The site on this bacterial 5'-nucleotidase poses a twofold chemical problem: it offers nonpolar side chains to be shielded from water, and beside them a strand edge whose backbone needs hydrogen-bond partners. A 91-residue minibinder has to fit both. Every structure and binding effect described here is a computational prediction, not a measurement.

Target: MPYPIEEKLVVGISSNALFDLRTEDEIFKNEGLEEYRKYQVDNKAIVLEKGVGFPFIKRFLNINKIYSKEQPVEVVLLSRNSPETGVRIFNSIREYDLDITRAAFMSGGSAVNYIPAFNISLFLAMHEDDVKA

Starting binder: NRRRRRLLRLLKELLDDLADNMDNEDQREAMSSLAAVYYLLLRRDEDDDDDDFVVVYFEDEDDFQEFADRMMEAAERMFRRMQRRRRRRRQ

Predicted complex (target, then binder):
């Protein structure tokens, strides 16, 4: 393989940039974690709406379809969700046929340590709080 | 560093190959996305030596669209420059 995995171009994206999570974020902000969990569990089969970063990520992943043997790029999702609430995110990735197989559910943590750990070269985020503390 | 130089070399080779073999809109869009990433990584090395990654923030849909437009313009300039260099080398 001409492109070893450690030499891939890796782009990271937050889940609220990949998908439109404004409704879900308002529930968390206004009603708290327990109501947010209930909403996400109740709606886990409903595909999330596309976020502002979705078209860029979709186009970027098409590079791997053009270079199907080399697979020179990768997208990693970093989410402040817990693994429990992240099921809907993975269901939505699957339904949109996005080639995103690595993710971190940080359970409210900061992306700052995950970015270097995943060898991410460029990270797309909606807000500084998604990356820093 | 060595990882960064290898990554930039990989990106340049992919862009050169796409420029030579571009046949449709999907390939042009893929090349534009790749060129935008290449431009961002080049610019970062000139401004900040402490981190090996770039973060881009979007506060709303208007901010993201402005960023995307600027990146597409930069990618098109880089694409035209790369095609001009390849034609001269092949002549």
């Amino acid at each position: 393989m001409p492109y070893p995995i450690e030499e891939k171009l890796v782009v990271g994206i937050s889940s609220n940039a990949l998908f439109d999570l404004r409704t879900e974020d308002e529930i968390f902000k206004n009603e708290g974690l327990e109501e947010y969990r209930k909403y996400q569990v109740d709606n886990k089969a409903i595909v999330l709406e596309k976020g502002v970063g979705f078209p860029f990520i979709k186009r970027f992943l098409n590079i791997n379809k053009i270079y199907s043997k080399e697979q020179p790029v990768e997208v990693v999702l970093l989410s402040r969700n817990s693994p429990e609430t992240g099921v809907r995110i993975f269901n939505s990735i699957r339904e949109y046929d996005l080639d995103i197989t690595r993710a971190a559910f940080m359970s409210g943590g900061s992306a700052v340590n995950y970015i270097p750990a995943f060898n991410i070269s460029l990270f797309l985020a909606m807000h500084e709080d998604d990356v820093k503390a | 560093n060595r990882r960064r130089r290898r990554l930039l070399r990989l990106l340049k080779e992919l862009l050169d190959d796409l420029a030579d073999n571009m046949d449709n809109e999907d390939q042009r869009e893929a090349m534009s996305s790749l060129a935008a990433v290449y431009y961002l990584l080049l610019r970062r090395d000139e401004d900040d030596d402490d981190d090996d990654f770039v973060v881009v923030y979007f506060e709303d849909e208007d901010d993201f669209q402005e960023f995307a437009d600027r990146m597409m313009e930069a990618a098109e300039r880089m694409f035209r420059r790369m095609q001009r260099r390849r034609r001269r080398r092949r002549q």

Residues belong to the binder unless marked as the target's. At the start, helix 1 lies against target Leu9, Tyr67 and Pro72, while helix 2 places Val37 in a hydrophobic pocket of target Leu9, Phe56, Phe60 and Leu122. The binder's strand, Val54 to Phe58, pairs with target Ser121 to Ala125, and helix 3 covers target Val52 and Gly53. Each design is compared with its parent, the best sequence so far.

Problem: Predict the consequence of Leu10Phe/Phe53Tyr for target engagement.

Solution: Much stronger engagement is predicted, and this design becomes the parent. In helix 1, Leu10 touches only target Tyr3, whereas Phe10 also reaches target Glu7 and Pro72. Tyr53, in the loop before the strand, keeps the old contacts with target Ile115 and Ser121. The broad ring at position 10 plausibly buries more surface, though neither substitution is tested alone.

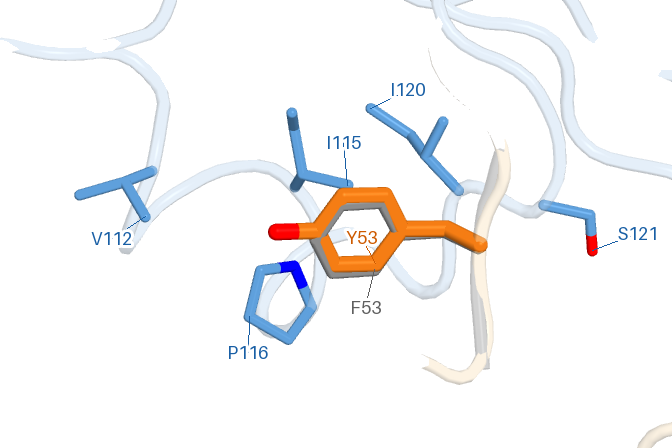
Phe53Tyr beside target Ile115, Pro116 and Ser121, with the old side chain gray, the new one orange and target residues blue. Throughout, dashed lines are the polar contacts of just the one model drawn; only those that persist from model to model count as bonds in the text.

Problem: Explain whether the Gln27Val/Met72Gln variant gains or loses affinity compared with the parent.

Solution: It loses predicted affinity, so the parent stays. Gln27 in helix 2 rests against target Ile66, which the shorter valine only grazes. In helix 3, Met72 brushes target Arg59, while glutamine finds no lasting partner. Two small losses of packing may add up.

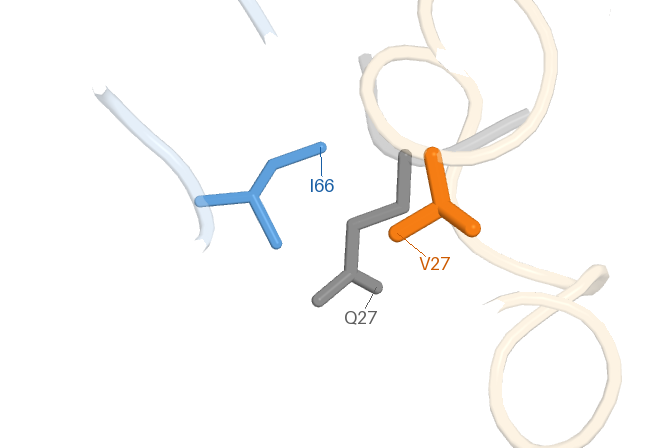
Gln27Val beside target Ile66.

Problem: Say whether Ala30Leu/Glu59Asp raises binding.

Solution: It doesn't; predicted binding falls sharply, and the pair is dropped. In the parent, Ala30 of helix 2 sits against target Ile63, and loop residue Glu59 skims target Met126 and His127. The variant cannot be placed reliably on the target, so its contacts are unknown. One possibility is that leucine is too bulky for the gap between the helices.

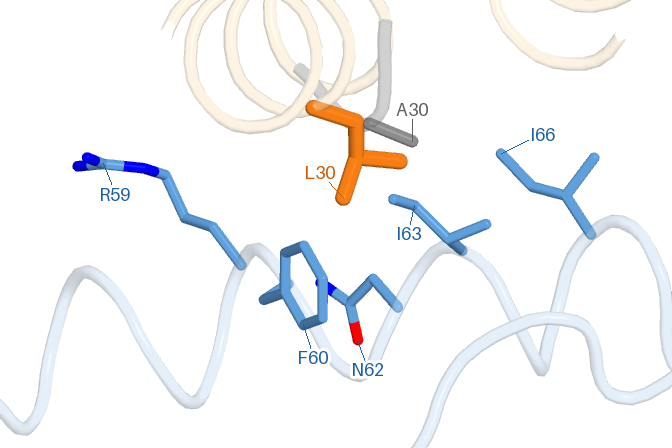
Ala30Leu near target Arg59, Phe60, Ile63 and Ile66.

Problem: Evaluate the effect of Leu7Ser/Glu13Ala on the binder's affinity for the target.

Solution: Computed affinity decreases, and the parent is kept. In helix 1, Ser7 trades leucine's packing against target Leu9 for a hydrogen bond to target Ser121. Ala13 makes firmer contact with target Tyr3 than glutamate does. A hydrogen bond that competes with water probably cannot repay the lost hydrophobic contact.

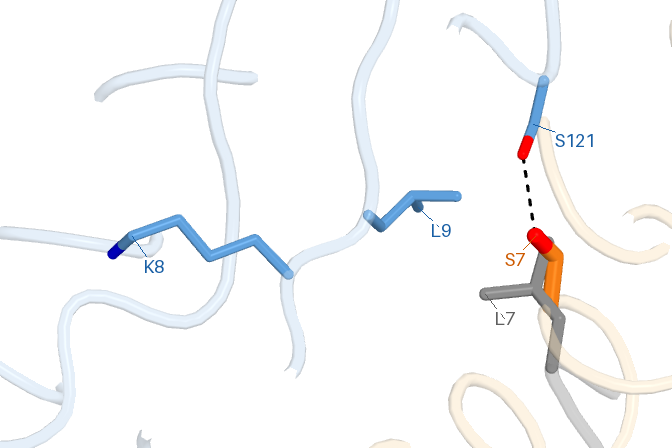
Leu7Ser near target Lys8, Leu9 and Ser121.

Problem: Does Val37Ile/Ala68Phe reduce the binder's affinity for the target?

Solution: No, it raises predicted affinity, and both substitutions carry forward. Ile37 meets the same four pocket residues as valine, with one more carbon to bury. In helix 3, Phe68 reaches target Phe56 and Arg59, where alanine has no lasting contact. Either could improve the fit, even though Ala30 slips off target Ile63.

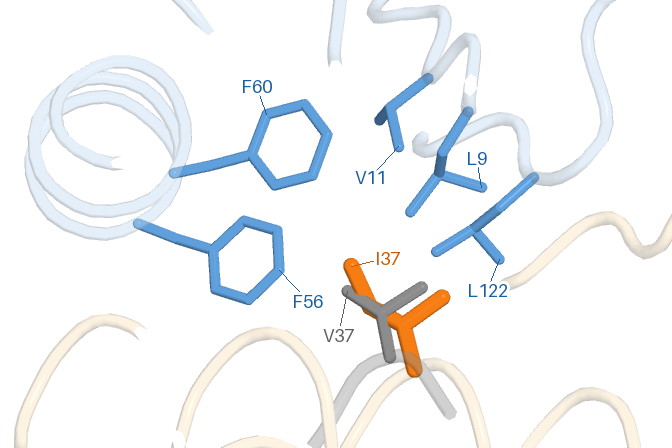
Val37Ile among target Leu9, Val11, Phe56, Phe60 and Leu122.

Problem: Does Phe58Leu/Glu59Leu make the binder–target association less stable?

Solution: Yes, the modelled association becomes less stable, so the parent stands. At the strand's end, Leu58 keeps the backbone hydrogen bond to target Ala125 and touches target Val52, but gives up the ring's packing against target Leu124 and Ala125. Position 59 only grazes target Met126 in either form, which makes the missing ring the likelier cause.

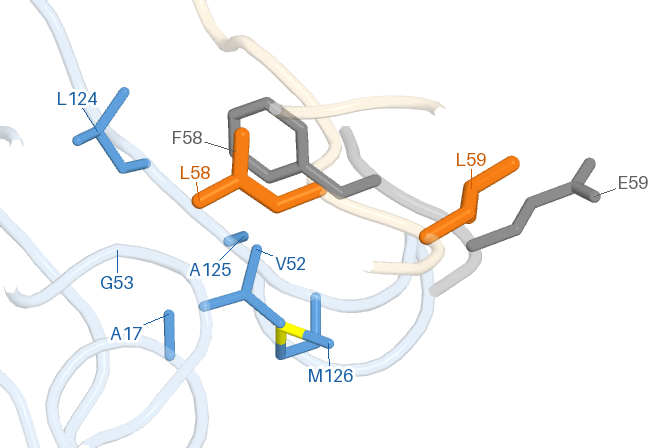
Phe58Leu/Glu59Leu near target Val52, Leu124, Ala125 and Met126.

Problem: Predict the consequence of Ser33Thr/Leu40Ile for target engagement.

Solution: Stronger engagement is expected, making this the new parent. Both positions lie in helix 2. Ser33 hardly reaches target Arg59 and Ile63, but Thr33 nestles against target Phe56, Phe60 and Ile63. Ile40 has less contact than leucine with target Leu122, while Phe58 gains contacts with target Ala17, Val52 and Met126. Threonine's added methyl group seems suited to this nonpolar patch, although the credit belongs to the pair.

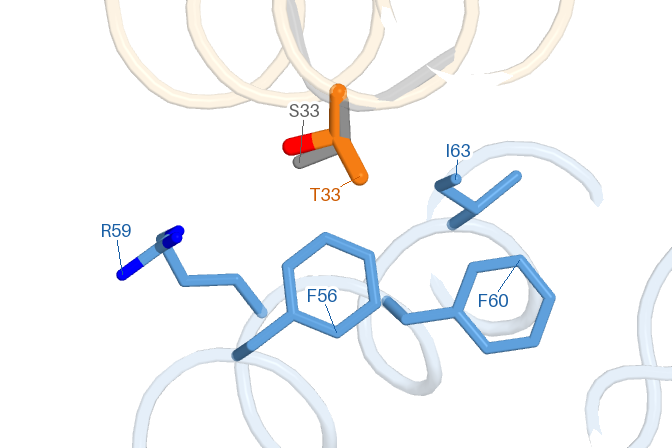
Ser33Thr facing target Phe56, Arg59, Phe60 and Ile63.

Problem: Explain whether the Val54Arg/Phe68Ile variant gains or loses affinity compared with the parent.

Solution: Neither; predicted affinity is about the same, and the parent remains. Arg54 loses valine's packing against target Leu122 but retains the backbone hydrogen bonds to target Ser121 and Phe123. Ile68 keeps the ring's contact with target Phe56, though not with target Leu124. The surviving strand pairing and nonpolar contact may explain the tolerance.

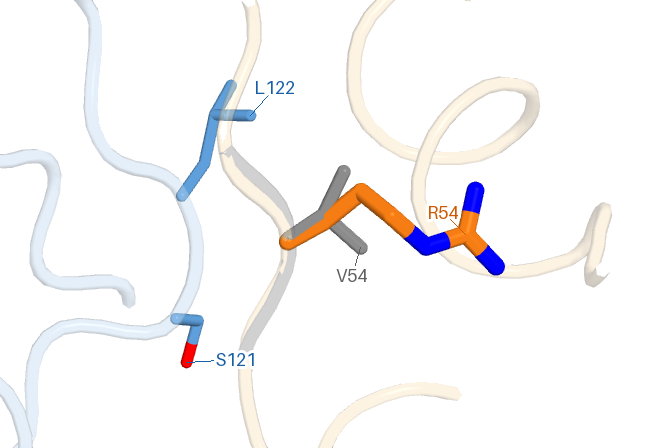
Val54Arg beside target Ser121 and Leu122.

Problem: Say whether Glu29Trp/Tyr57His raises binding.

Solution: It doesn't; computed binding is flat, and neither substitution is kept. In helix 2, Trp29 adds target Phe56 and Phe60 to glutamate's contact with target Arg59. However, Thr33 loses target Phe60 and Ile63, and Ile37 loses target Phe56, so the indole may merely displace its neighbours. On the strand, Tyr57 spans target Ala125, His127, Glu128 and Val131, while histidine touches only target His127.

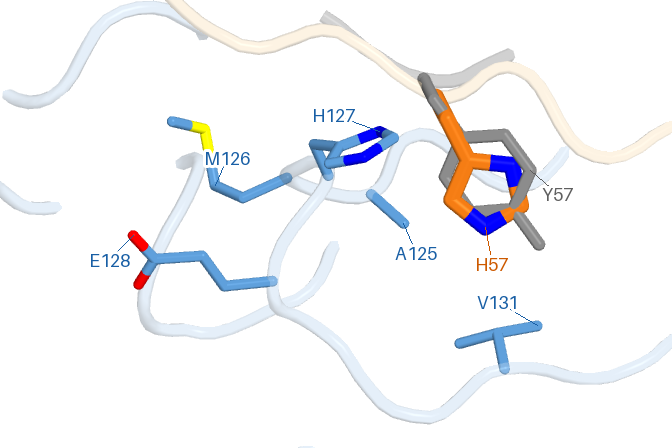
Tyr57His near target Ala125, His127, Glu128 and Val131.

Problem: Evaluate the effect of Leu11Gly/Tyr57Gln on affinity for the target.

Solution: Predicted affinity decreases, and the design is set aside. Gly11 has no side chain to replace leucine's contact with target Leu9, and glycine also tends to destabilize helices. Gln57 still touches target Ala125 and Val131, and exchanges tyrosine's other contacts for hydrogen bonds to the backbone of target Met126 and Asp129. The gap in helix 1 is a plausible cause, though glutamine may contribute.

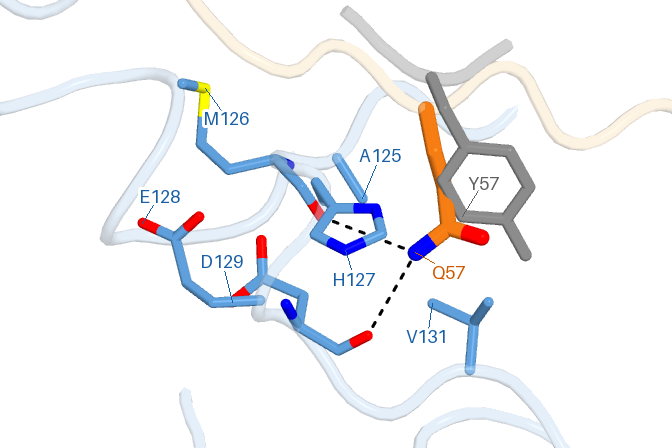
Tyr57Gln near target Ala125, Met126, Asp129 and Val131.

Problem: Does Arg3Glu/Tyr57Arg reduce the binder's affinity for the target?

Solution: No, it leaves modelled affinity about as it is, and the parent is unchanged. Early in helix 1, Glu3 loses arginine's hydrogen bond to target Asn119. Arg57 keeps tyrosine's contacts with target His127 and Val131 and hydrogen-bonds to the latter's backbone. Both positions may be permissive, or their effects may cancel.

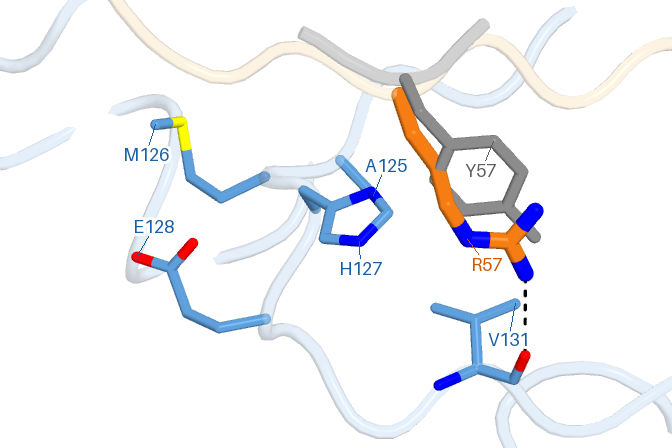
Tyr57Arg near target His127, Glu128 and Val131.

Problem: Does Tyr53Met/Glu61Lys make the binder–target association less stable?

Solution: Yes, it is predicted to be less stable, so the parent stays. Met53 adds target Ile120 and Phe123 to tyrosine's partners, and Lys61 in helix 3 touches target Val52 just as glutamate does. These contacts do not explain the decline. Losses elsewhere may matter, since Thr33 leaves target Ile63 and Phe64 leaves target Val52.

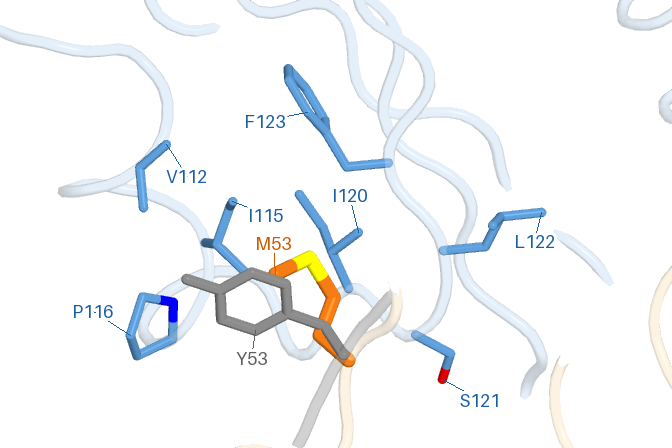
Tyr53Met among target Ile115, Ile120, Ser121 and Phe123.

Problem: Predict the consequence of Leu18Gln/Ile37Tyr for target engagement.

Solution: Much weaker engagement is predicted, and the pair is discarded. In helix 1, Leu18 leans on target Tyr67, which polar Gln18 scarcely meets. Tyr37 reaches target Val11 but loses isoleucine's contact with target Phe56. Meanwhile, Phe10 loses target Pro72, and Leu14 loses target Tyr67 and Pro72. A bulky, hydroxyl-tipped ring in the pocket and a weakened anchor at position 18 could each loosen helix 1 from the target.

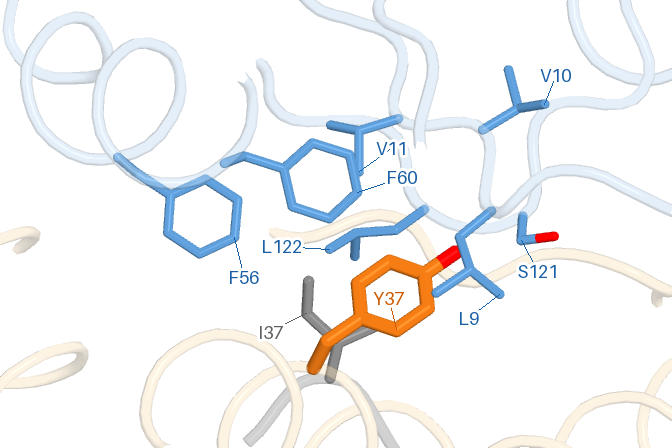
Ile37Tyr among target Leu9, Val11, Phe56, Phe60 and Leu122.

Problem: Explain whether the Ala36Ile/Tyr57Glu variant gains or loses affinity compared with the parent.

Solution: It gains predicted affinity and becomes the parent. Glu57 replaces tyrosine's broad packing with a contact and hydrogen bond to target His127, whose imidazole is a natural partner for a carboxylate. Phe58 also gains a backbone hydrogen bond to that histidine, but does so too in the His57, Gln57 and Arg57 designs, which bring no improvement. Neither alanine nor isoleucine at position 36 of helix 2 makes lasting target contact, though an indirect benefit remains possible.

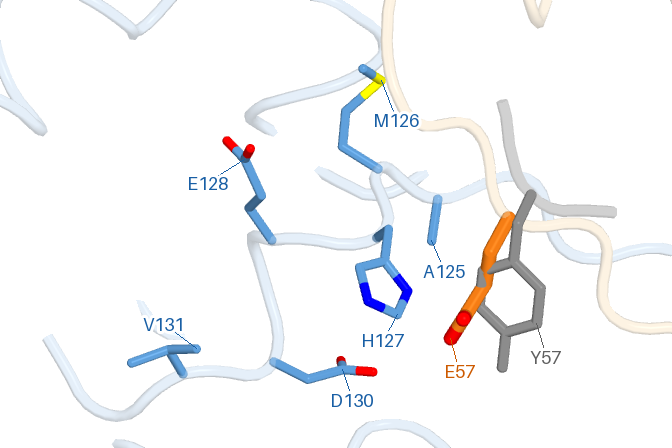
Tyr57Glu near target His127, Glu128, Asp130 and Val131.

Problem: Say whether Leu7Phe/Val54Leu raises binding.

Solution: It doesn't; it greatly lowers predicted binding, and the parent is retained. Phe7 keeps the contact with target Leu9 and adds target Ser121, which Leu41 of helix 2 no longer touches. Leu54 preserves valine's backbone hydrogen bonds and its contact with target Leu122. The contacts do not account for so large a drop, although two larger side chains might crowd this corner.

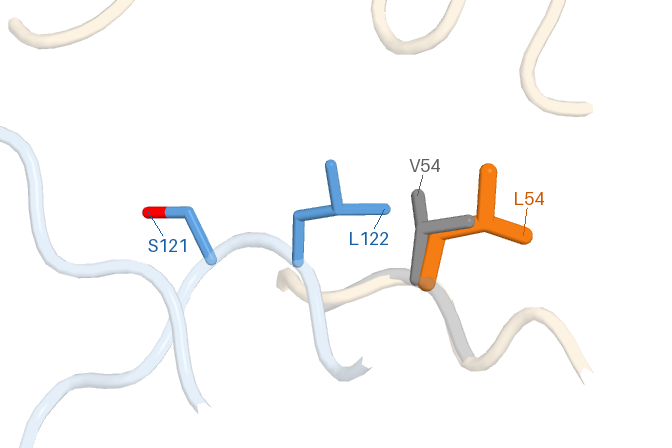
Val54Leu beside target Ser121 and Leu122.

Problem: Evaluate the effect of Val56Met/Asp60Glu on the binder's affinity for the target.

Solution: Computed affinity decreases, so neither substitution is adopted. Like valine, Met56 pairs with the backbone of target Phe123 and Ala125 and touches target Leu124, but Phe58 now loses that leucine. In the following loop, Asp60 skims target Val52 and Met126, and Glu60 only the latter. The longer methionine may disturb the neighbouring ring, and it is less inclined than valine to form a strand.

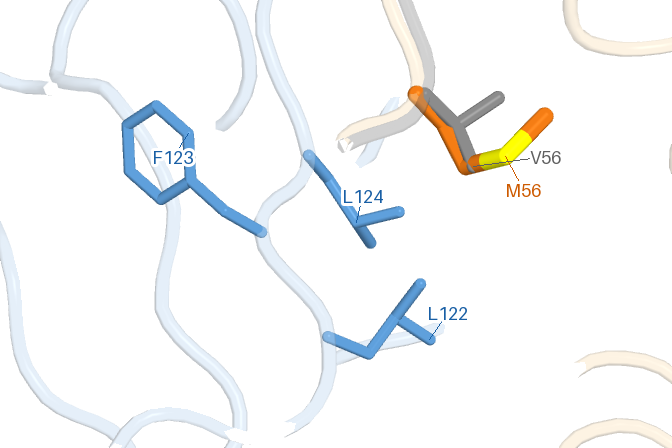
Val56Met beside target Leu122, Phe123 and Leu124.

The best design overall carries Leu10Phe/Ser33Thr/Ala36Ile/Val37Ile/Leu40Ile/Phe53Tyr/Tyr57Glu/Ala68Phe. It is predicted to bind far better than the starting binder, and its interface is modelled with confidence.

Final binder: NRRRRRLLRFLKELLDDLADNMDNEDQREAMSTLAIIYYILLRRDEDDDDDDYVVVEFEDEDDFQEFFDRMMEAAERMFRRMQRRRRRRRQ

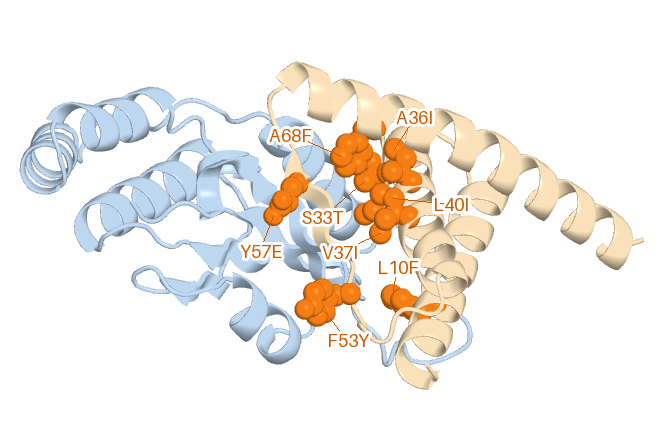
The final complex, with the target pale blue, the binder pale orange and side chains that differ from the start shown as orange spheres.

For this target, the predictions favor closely fitted nonpolar side chains beside a paired strand. In helix 2, that means β-branched Thr33 and Ile37 over target Phe56 and Phe60, supported from helix 3 by a sizeable hydrophobic residue at position 68. In helix 1, it means leucines at positions 7 and 11 against target Leu9, an aromatic ring at 10 against target Pro72, and leucines at 14 and 18 against target Tyr67. The favored strand pairs with target Ser121 to His127 through Val54, Val56 and aromatic Phe58, with Tyr53 just before it. Position 57 appears permissive, with glutamate offering a hydrogen bond to target His127.

Because the substitutions come in pairs, these preferences are inferences. The predictions argue against stripping nonpolar side chains from positions 7, 11 and 18, shortening Gln27, or removing the rings at 53 and 58. They also argue against excess bulk at 7, 30, 37 and 56, even where a larger side chain reaches a new target residue.